Mutating a nanobody against a PqqD family protein

The target is a PqqD family protein from Paraglaciecola: MQLVLKEGLLIQKVVDELVILEPQSGDYFTLNNMGALMLEKLQAGQSHQQIATHISAEYAVDTAVVEQDLNALLTQLAQVGLAK

The starting nanobody binder, numbered sequentially like the target: DVQLVESGGGLVQPGGSLRLSCAASGFTSSIAYMGWFRQAPGKEREFIGGIIPGIGTPYYAVSVKGRFTISRDNSKNTLYLQMNSLRPEDTAVYYCAAYARDGSGLLSTLRYWGQGTLVTVSS

Backbone model:
Amino acid sequence: MQLVLKEGLLIQKVVDELVILEPQSGDYFTLNNMGALMLEKLQAGQSHQQIATHISAEYAVDTAVVEQDLNALLTQLAQVGLAK
Amino acid sequence: DVQLVESGGGLVQPGGSLRLSCAASGFTSSIAYMGWFRQAPGKEREFIGGIIPGIGTPYYAVSVKGRFTISRDNSKNTLYLQMNSLRPEDTAVYYCAAYARDGSGLLSTLRYWGQGTLVTVSS
């Protein structure tokens, strides 16, 4: 299942982070470099396993830790109303 | 201590202009975004616009686009709101908000509010 962000968001990459503005509320969010990378791969349709394998190999981090962070990111995005 | 202080509010006639300022101080990390909100009596707070780093122009809500101009002096950490062609419906307490970068998590929204400055547009 591909991640679907709320429509109408203003998203800008700033250096290695993502900045997200929800223009109706004026709420502002930042994704750090790892969160931005994860979001990019999720929107490209990569599976959690694909993402965890790539990040684990590139950053020498246990795949279980990456999976935990992926799930946390998805939960946070839903909780703040950025994702469907 | 983190502070946002709005100033420049007052009484102005319809068609007039005011310039609001928001001075930010006490931030230990860089301010990633600053924006203006307003709240008319008995109404919910309304987002009117703001500045995102890396974007050449500020964002404006439709209700104020073309009449209000937002700018920022990064050397002073000060956000400005130039309000022109003011109307009675612009009467509100105007608030500034700042969002600081906090890299403690994957997703962050660390927001600070000022105490507001009253703008009254009346004959």

All structures and binding effects described here are computed predictions, not measurements.

Step 1. Quick sanity check on T57D+L106M in the binder: gain, loss, or wash?

Prediction: Gain, and this becomes the current lead. In CDR3, M106 keeps the backbone hydrogen bond to target N32 and trades contact with target M34 for M38 and added packing on N32. Flexible methionine may fit this helical region better. Binder position 57 has no steady contact before or after, but neither mutation is tested alone.

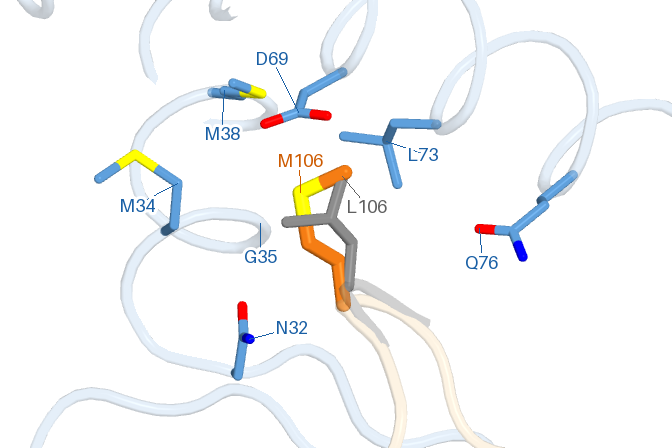
L106M beside target N32, M34 and M38, with the old side chain gray, the new one orange and target residues blue. Here and below, any dashes link polar atoms that lie close in one sampled model; the discussion ignores those that don't recur across predictions.

Step 2. After Y33T+Y99H+S108Y, does the binder bind more or less avidly?

Prediction: Apparently neither, so the current lead stays. T33 and H99 still touch target Y28, but lose the tyrosines' other contacts, including the hydrogen bond from position 99 to target G26. Y108 keeps its backbone bond to target T30 and adds packing there, perhaps compensating.

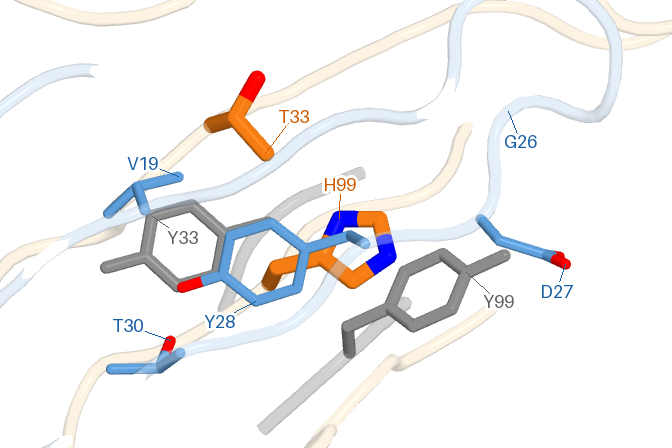
Y99H and Y33T with target V19, G26, Y28 and T30.

Step 3. Does the Y99V variant enhance binding?

Prediction: No, it sharply reduces binding and is dropped. Binder Y99 hydrogen-bonds to the backbone of target G26 and rests against D27 and Y28. The variant yields no reliable complex to inspect. Since histidine is tolerated in step 2 without that bond, losing the flat aromatic ring may be the greater problem.

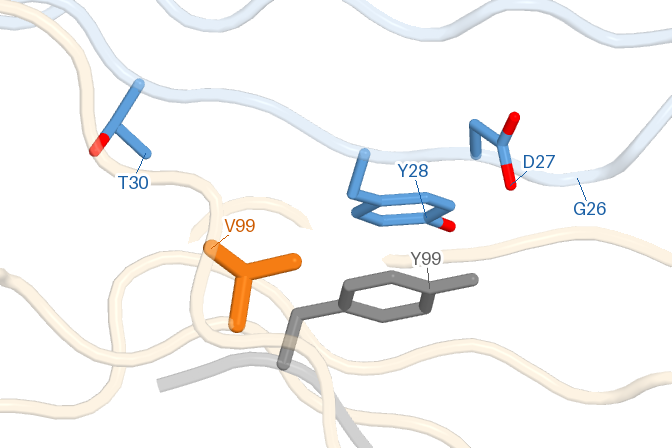
Y99V with target G26, D27 and Y28.

Step 4. True or false: Y33V+Y59M+S108L would boost affinity.

Prediction: False; affinity falls steeply. In the current lead, Y33 lies against target V19, Y28 and T30, Y59 covers target L10, L21 and P23, and S108 pairs backbones with target T30. The variant cannot be placed with confidence. Removing two broad rings may cost packing, though no single mutation can be blamed.

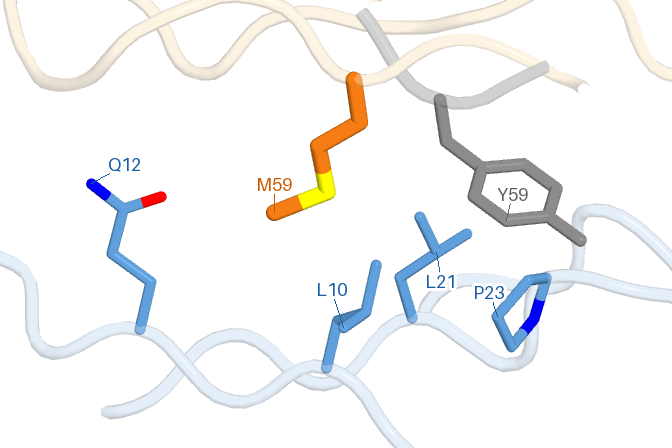
Y59M with target L10, L21 and P23.

Step 5. Any binding benefit from I52Y+L107S+R111H?

Prediction: None. It is a major liability, and the binding geometry is uncertain. Tyrosine may crowd the place of binder I52 among target Q12, V19, L21 and Y28. Serine removes the nonpolar bulk that meets target F29 and L31, and mostly neutral histidine is unlikely to preserve the salt bridge to target D27.

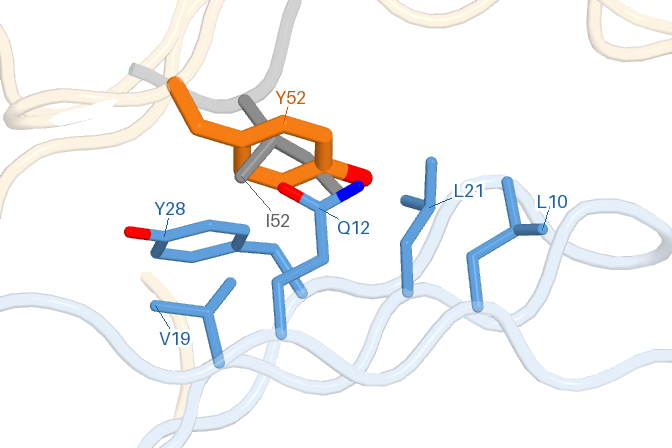
I52Y with target Q12, V19, L21 and Y28.

Step 6. Quick check on I52W+Y99Q+L107S: gain, loss, or wash?

Prediction: A large loss, with no trustworthy bound structure. Binder position 52 again grows bulky beside target V19, position 107 again loses its hydrophobic side chain, and position 99 gives up its ring against target Y28. Any of these could contribute.

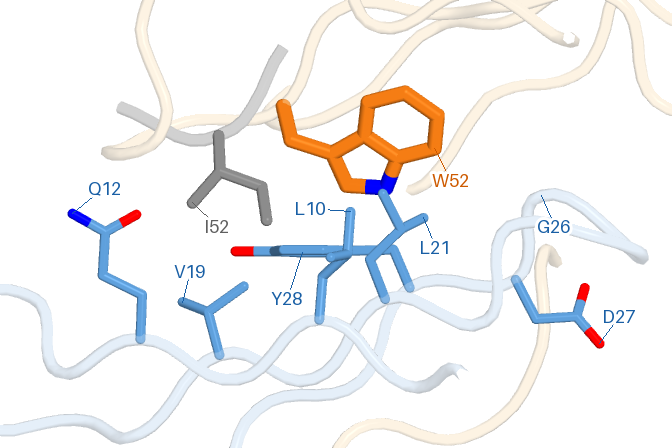
I52W with target Q12, V19, L21 and Y28.

Step 7. After A32I, does the binder bind more or less avidly?

Prediction: More avidly, it seems, and the mutation is kept. Neither side chain at this CDR1 position touches the target steadily, so the effect is probably indirect. Binder I31 now meets target V15 and binder Y33 hydrogen-bonds to target E17, although binder L107 leaves target F29.

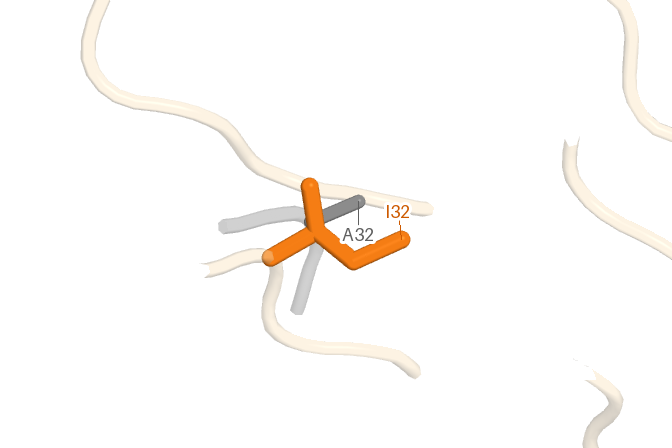
A32I, with no target residue close enough to draw.

Step 8. Does the D102K+L107I+T109S variant enhance binding?

Prediction: No, it greatly reduces binding. I107 adds contact with target F29 and S109 bonds to the backbone of target Y28, but binder I31 loses target V15, and binder Y33 loses target E17 and V19. The charge reversal at binder position 102 may also matter, though no steady contact there explains it.

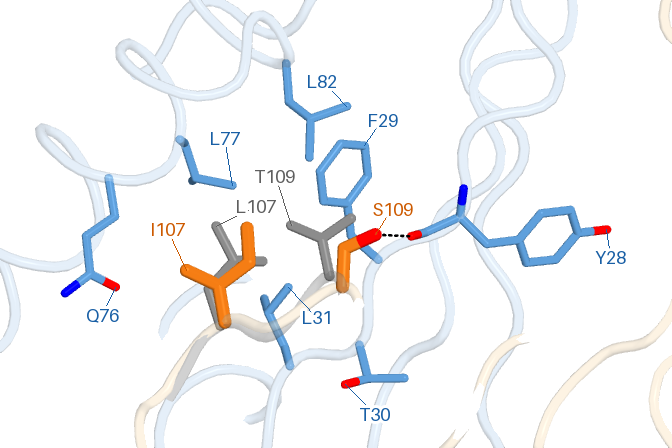
L107I and T109S with target Y28, F29, L31 and L77.

Step 9. True or false: G50L+R101Y+S108V would boost affinity.

Prediction: False; affinity drops heavily, and no dependable complex emerges. Binder G50 only grazes target Y28, and leucine may not fit there. R101Y removes an arginine that hydrogen-bonds to target T30, while S108V alters a residue paired with that threonine's backbone. Their effects cannot be separated.

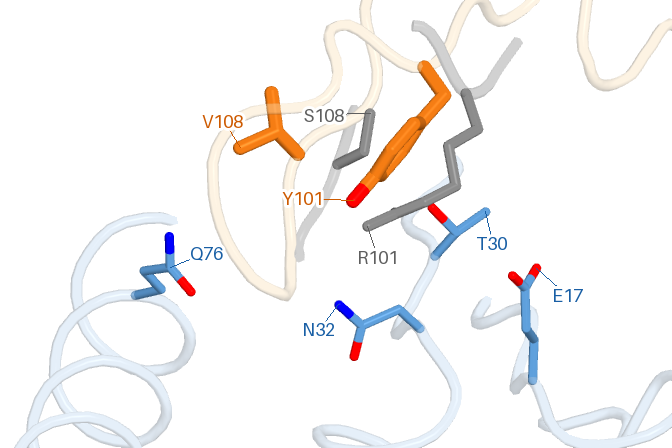
R101Y and S108V with target E17, T30 and N32.

Step 10. Any binding benefit from G54A+L107I+T109S?

Prediction: None. It is a liability, so the current lead stands. A54 brushes target V14, I107 adds target F29 and L73, and S109 bonds to the backbone of target Y28. Losses elsewhere may outweigh this: binder I31 leaves target V15, and binder Y33 and M34 lose hydrogen bonds to target E17 and Y28, respectively.

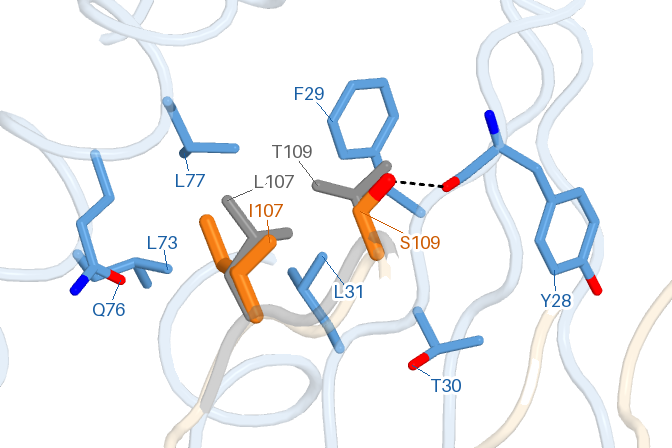
L107I and T109S with target Y28, F29 and L73.

Step 11. Quick sanity check on Y33A+L107I+T109S: gain, loss, or wash?

Prediction: Gain, and all three carry forward. I107 and S109 make the same contacts as in step 10. A33 keeps target Y28 but gives up E17, V19 and T30, while binder I32 reaches target T30 and binder F47 reaches target Y28. The same CDR3 pair accompanies losses in steps 8 and 10, so its value seems to depend on context. A smaller residue 33 may let the interface settle differently.

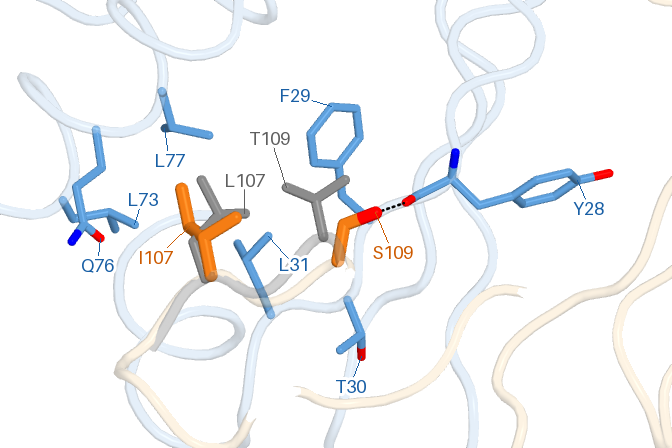
L107I and T109S with target Y28, F29, L31 and L73.

Step 12. After I51P+I55V+Y99L, does the binder bind more or less avidly?

Prediction: Far less avidly, it seems. L99 touches target Y28, F29 and T30 but loses G26 and D27. The shorter V55 loses target V14, and binder I52 comes away from target Q12, V19 and Y28. New backbone bonds, including one from P51 to target Y28, apparently cannot make up for the missing ring and disturbed CDR2 packing.

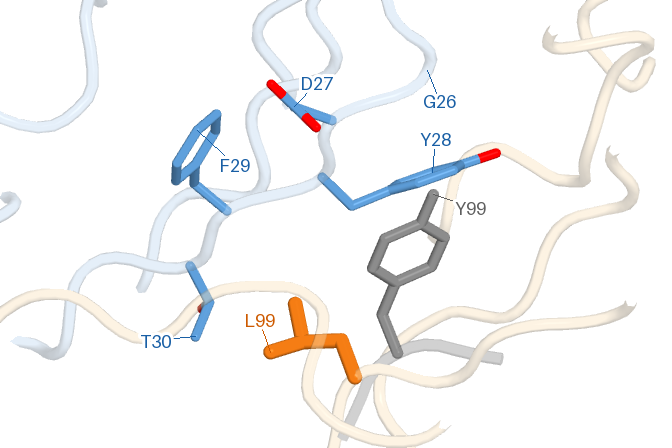
Y99L with target G26, D27, Y28, F29 and T30.

Step 13. Does the I52L variant enhance binding?

Prediction: No, it strongly reduces binding. Leucine keeps target Y28 but shifts from Q12 and V19 to L10 and L21. The two side chains are equal in size and similarly hydrophobic, so this single mutation points to shape: isoleucine's branch close to the backbone probably suits this patch.

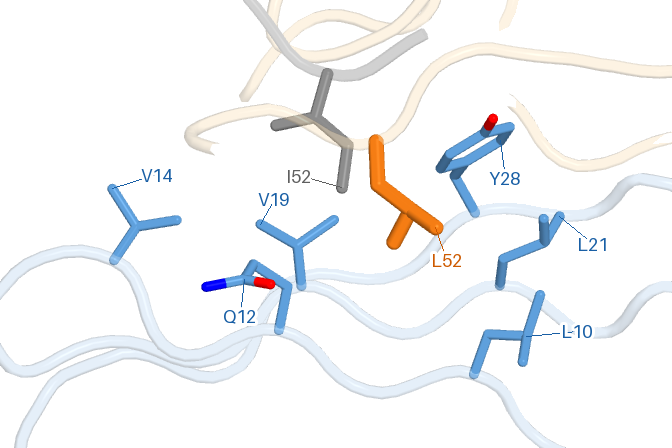
I52L with target L10, Q12, V19, L21 and Y28.

Step 14. True or false: G54A+L110T would boost affinity.

Prediction: False; affinity stays about level, and neither mutation is kept. The added methyl group of A54 meets target V14, where glycine has no steady contact, but may bury too little surface to matter. Binder position 110 has no lasting contact in either form.

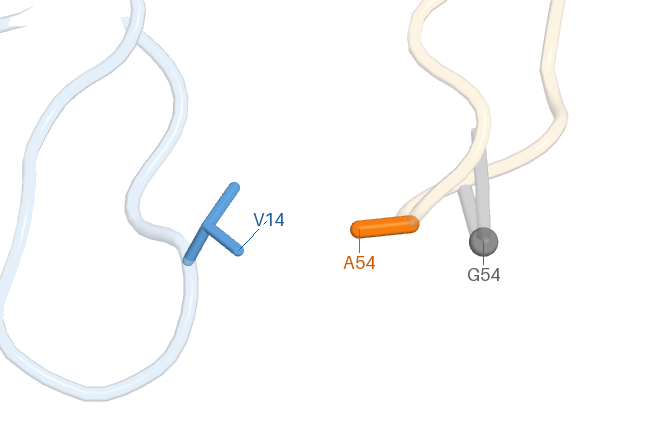
G54A with target V14.

Step 15. Any binding benefit from I52L+Y59V+S109R?

Prediction: None. It is a serious liability. L52 retains only target Y28, and V59 loses target P23. R109 exchanges the hydrogen bond to target Y28 for a salt bridge with target D27. I52L is damaging alone and could account for the loss, which the new charge pair does not rescue.

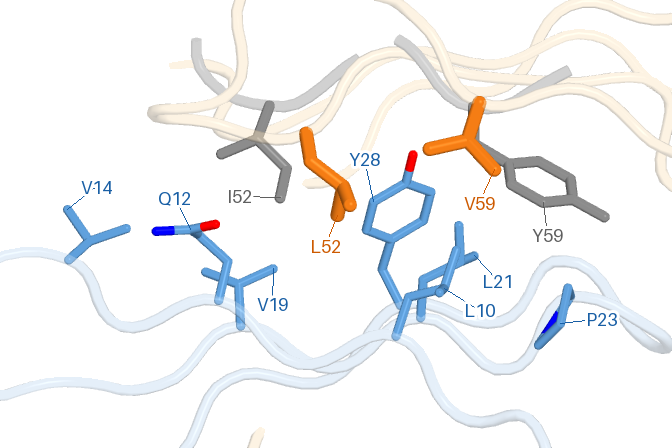
I52L and Y59V with target Q12, V19, P23 and Y28.

Step 16. Quick check on I107M: gain, loss, or wash?

Prediction: Wash, so isoleucine stays. Methionine keeps target F29, L31 and Q76 while trading L73 and L77 for V80. This largely hydrophobic patch appears to accept more than one nonpolar shape.

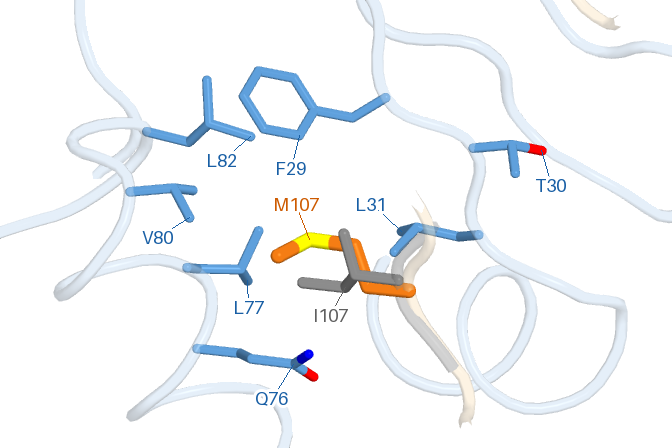
I107M with target F29, L31, Q76, L77 and V80.

Step 17. After I32Y+G54A+P58T, does the binder bind more or less avidly?

Prediction: More avidly, it seems, making this the current lead. Where I32 touches only target T30, Y32 also covers target V19, Y28 and F29 and hydrogen-bonds to the Y28 backbone, while binder S109 loses its bond there. A54 skims target V14, T58 has no steady contact, and binder D57 now meets target Q12. Tyrosine's broad ring and polar tip offer a plausible explanation, though it is not tested alone.

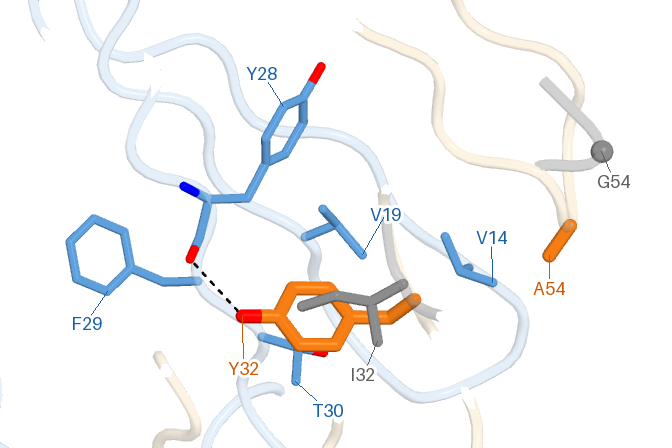
I32Y and G54A with target V14, V19, Y28, F29 and T30.

Step 18. Does the I52D+G105Y+S109K variant enhance binding?

Prediction: No, binding is much weaker. D52 hardly reaches target Q12 and V19 and loses Y28, suggesting that a short, charged side chain is a poor substitute on this mostly nonpolar patch. Y105, like glycine, only grazes target N32 and Q76, while K109 keeps target F29 and adds V80.

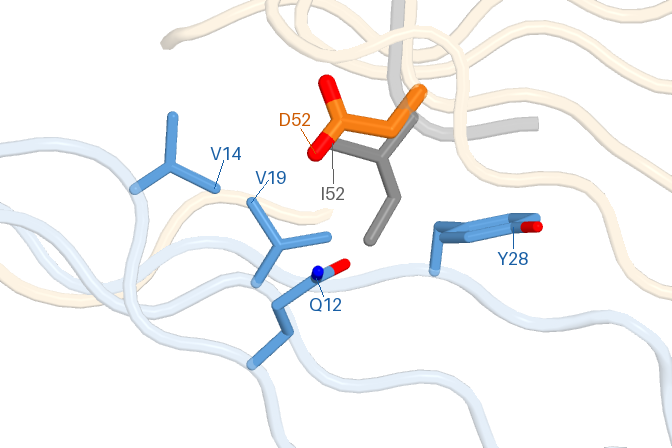
I52D with target Q12, V14, V19 and Y28.

Step 19. True or false: I52D+Y59P+R111M would boost affinity.

Prediction: False; affinity plunges. D52 has no steady contact, P59 reduces tyrosine's packing to a slight touch on target L10, and uncharged M111 cannot form the salt bridge with target D27. Binder Y32 also loses target V19 and Y28, so the damage appears to spread beyond the mutated sites.

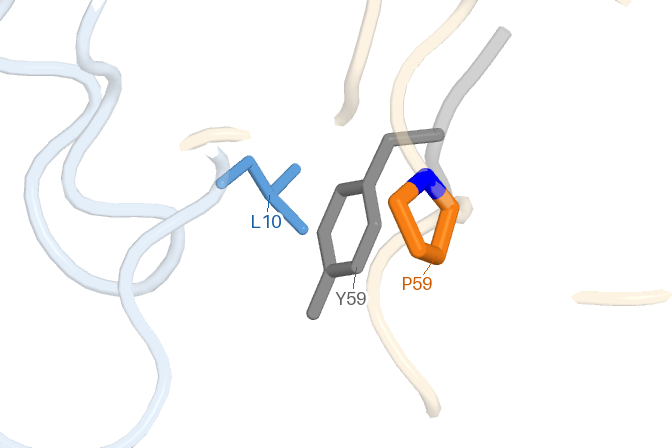
Y59P near target L10, with the old binder laid onto the new pose.

The best design comes from step 17 and is predicted to bind far better than the start, from which it differs by A32Y+Y33A+G54A+T57D+P58T+L106M+L107I+T109S.

Its sequence: DVQLVESGGGLVQPGGSLRLSCAASGFTSSIYAMGWFRQAPGKEREFIGGIIPAIGDTYYAVSVKGRFTISRDNSKNTLYLQMNSLRPEDTAVYYCAAYARDGSGMISSLRYWGQGTLVTVSS

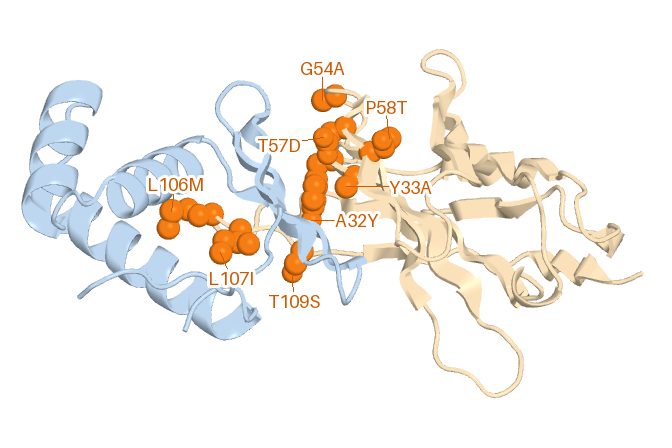
The final complex, with the target pale blue, the binder pale orange and side chains that differ from the start as orange spheres.

The predictions favor a binder that covers the target's strands around Y28 with aromatic and nonpolar side chains. On the binder, that means tyrosine at 32 beside a small residue at 33, isoleucine at 52, tyrosine at 59 and a ring at 99, supported by framework F37 and F47. In CDR3, they favor backbone hydrogen bonds from 106 and 108 to target N32 and T30, with methionine at 106 and isoleucine or methionine at 107 reaching the target's helices. Binder R101 and R111 complement target E17 and D27.

The clearest things to avoid are leucine at binder position 52 and valine at 99, each predicted to be very costly alone. Bulky or charged residues at 52, serine at 107, and replacements of binder Y59, R101 or R111 also fare poorly, though only tested in combinations. Across these designs, the predictions favor adding contacts while preserving the packing at 52, 59 and 99.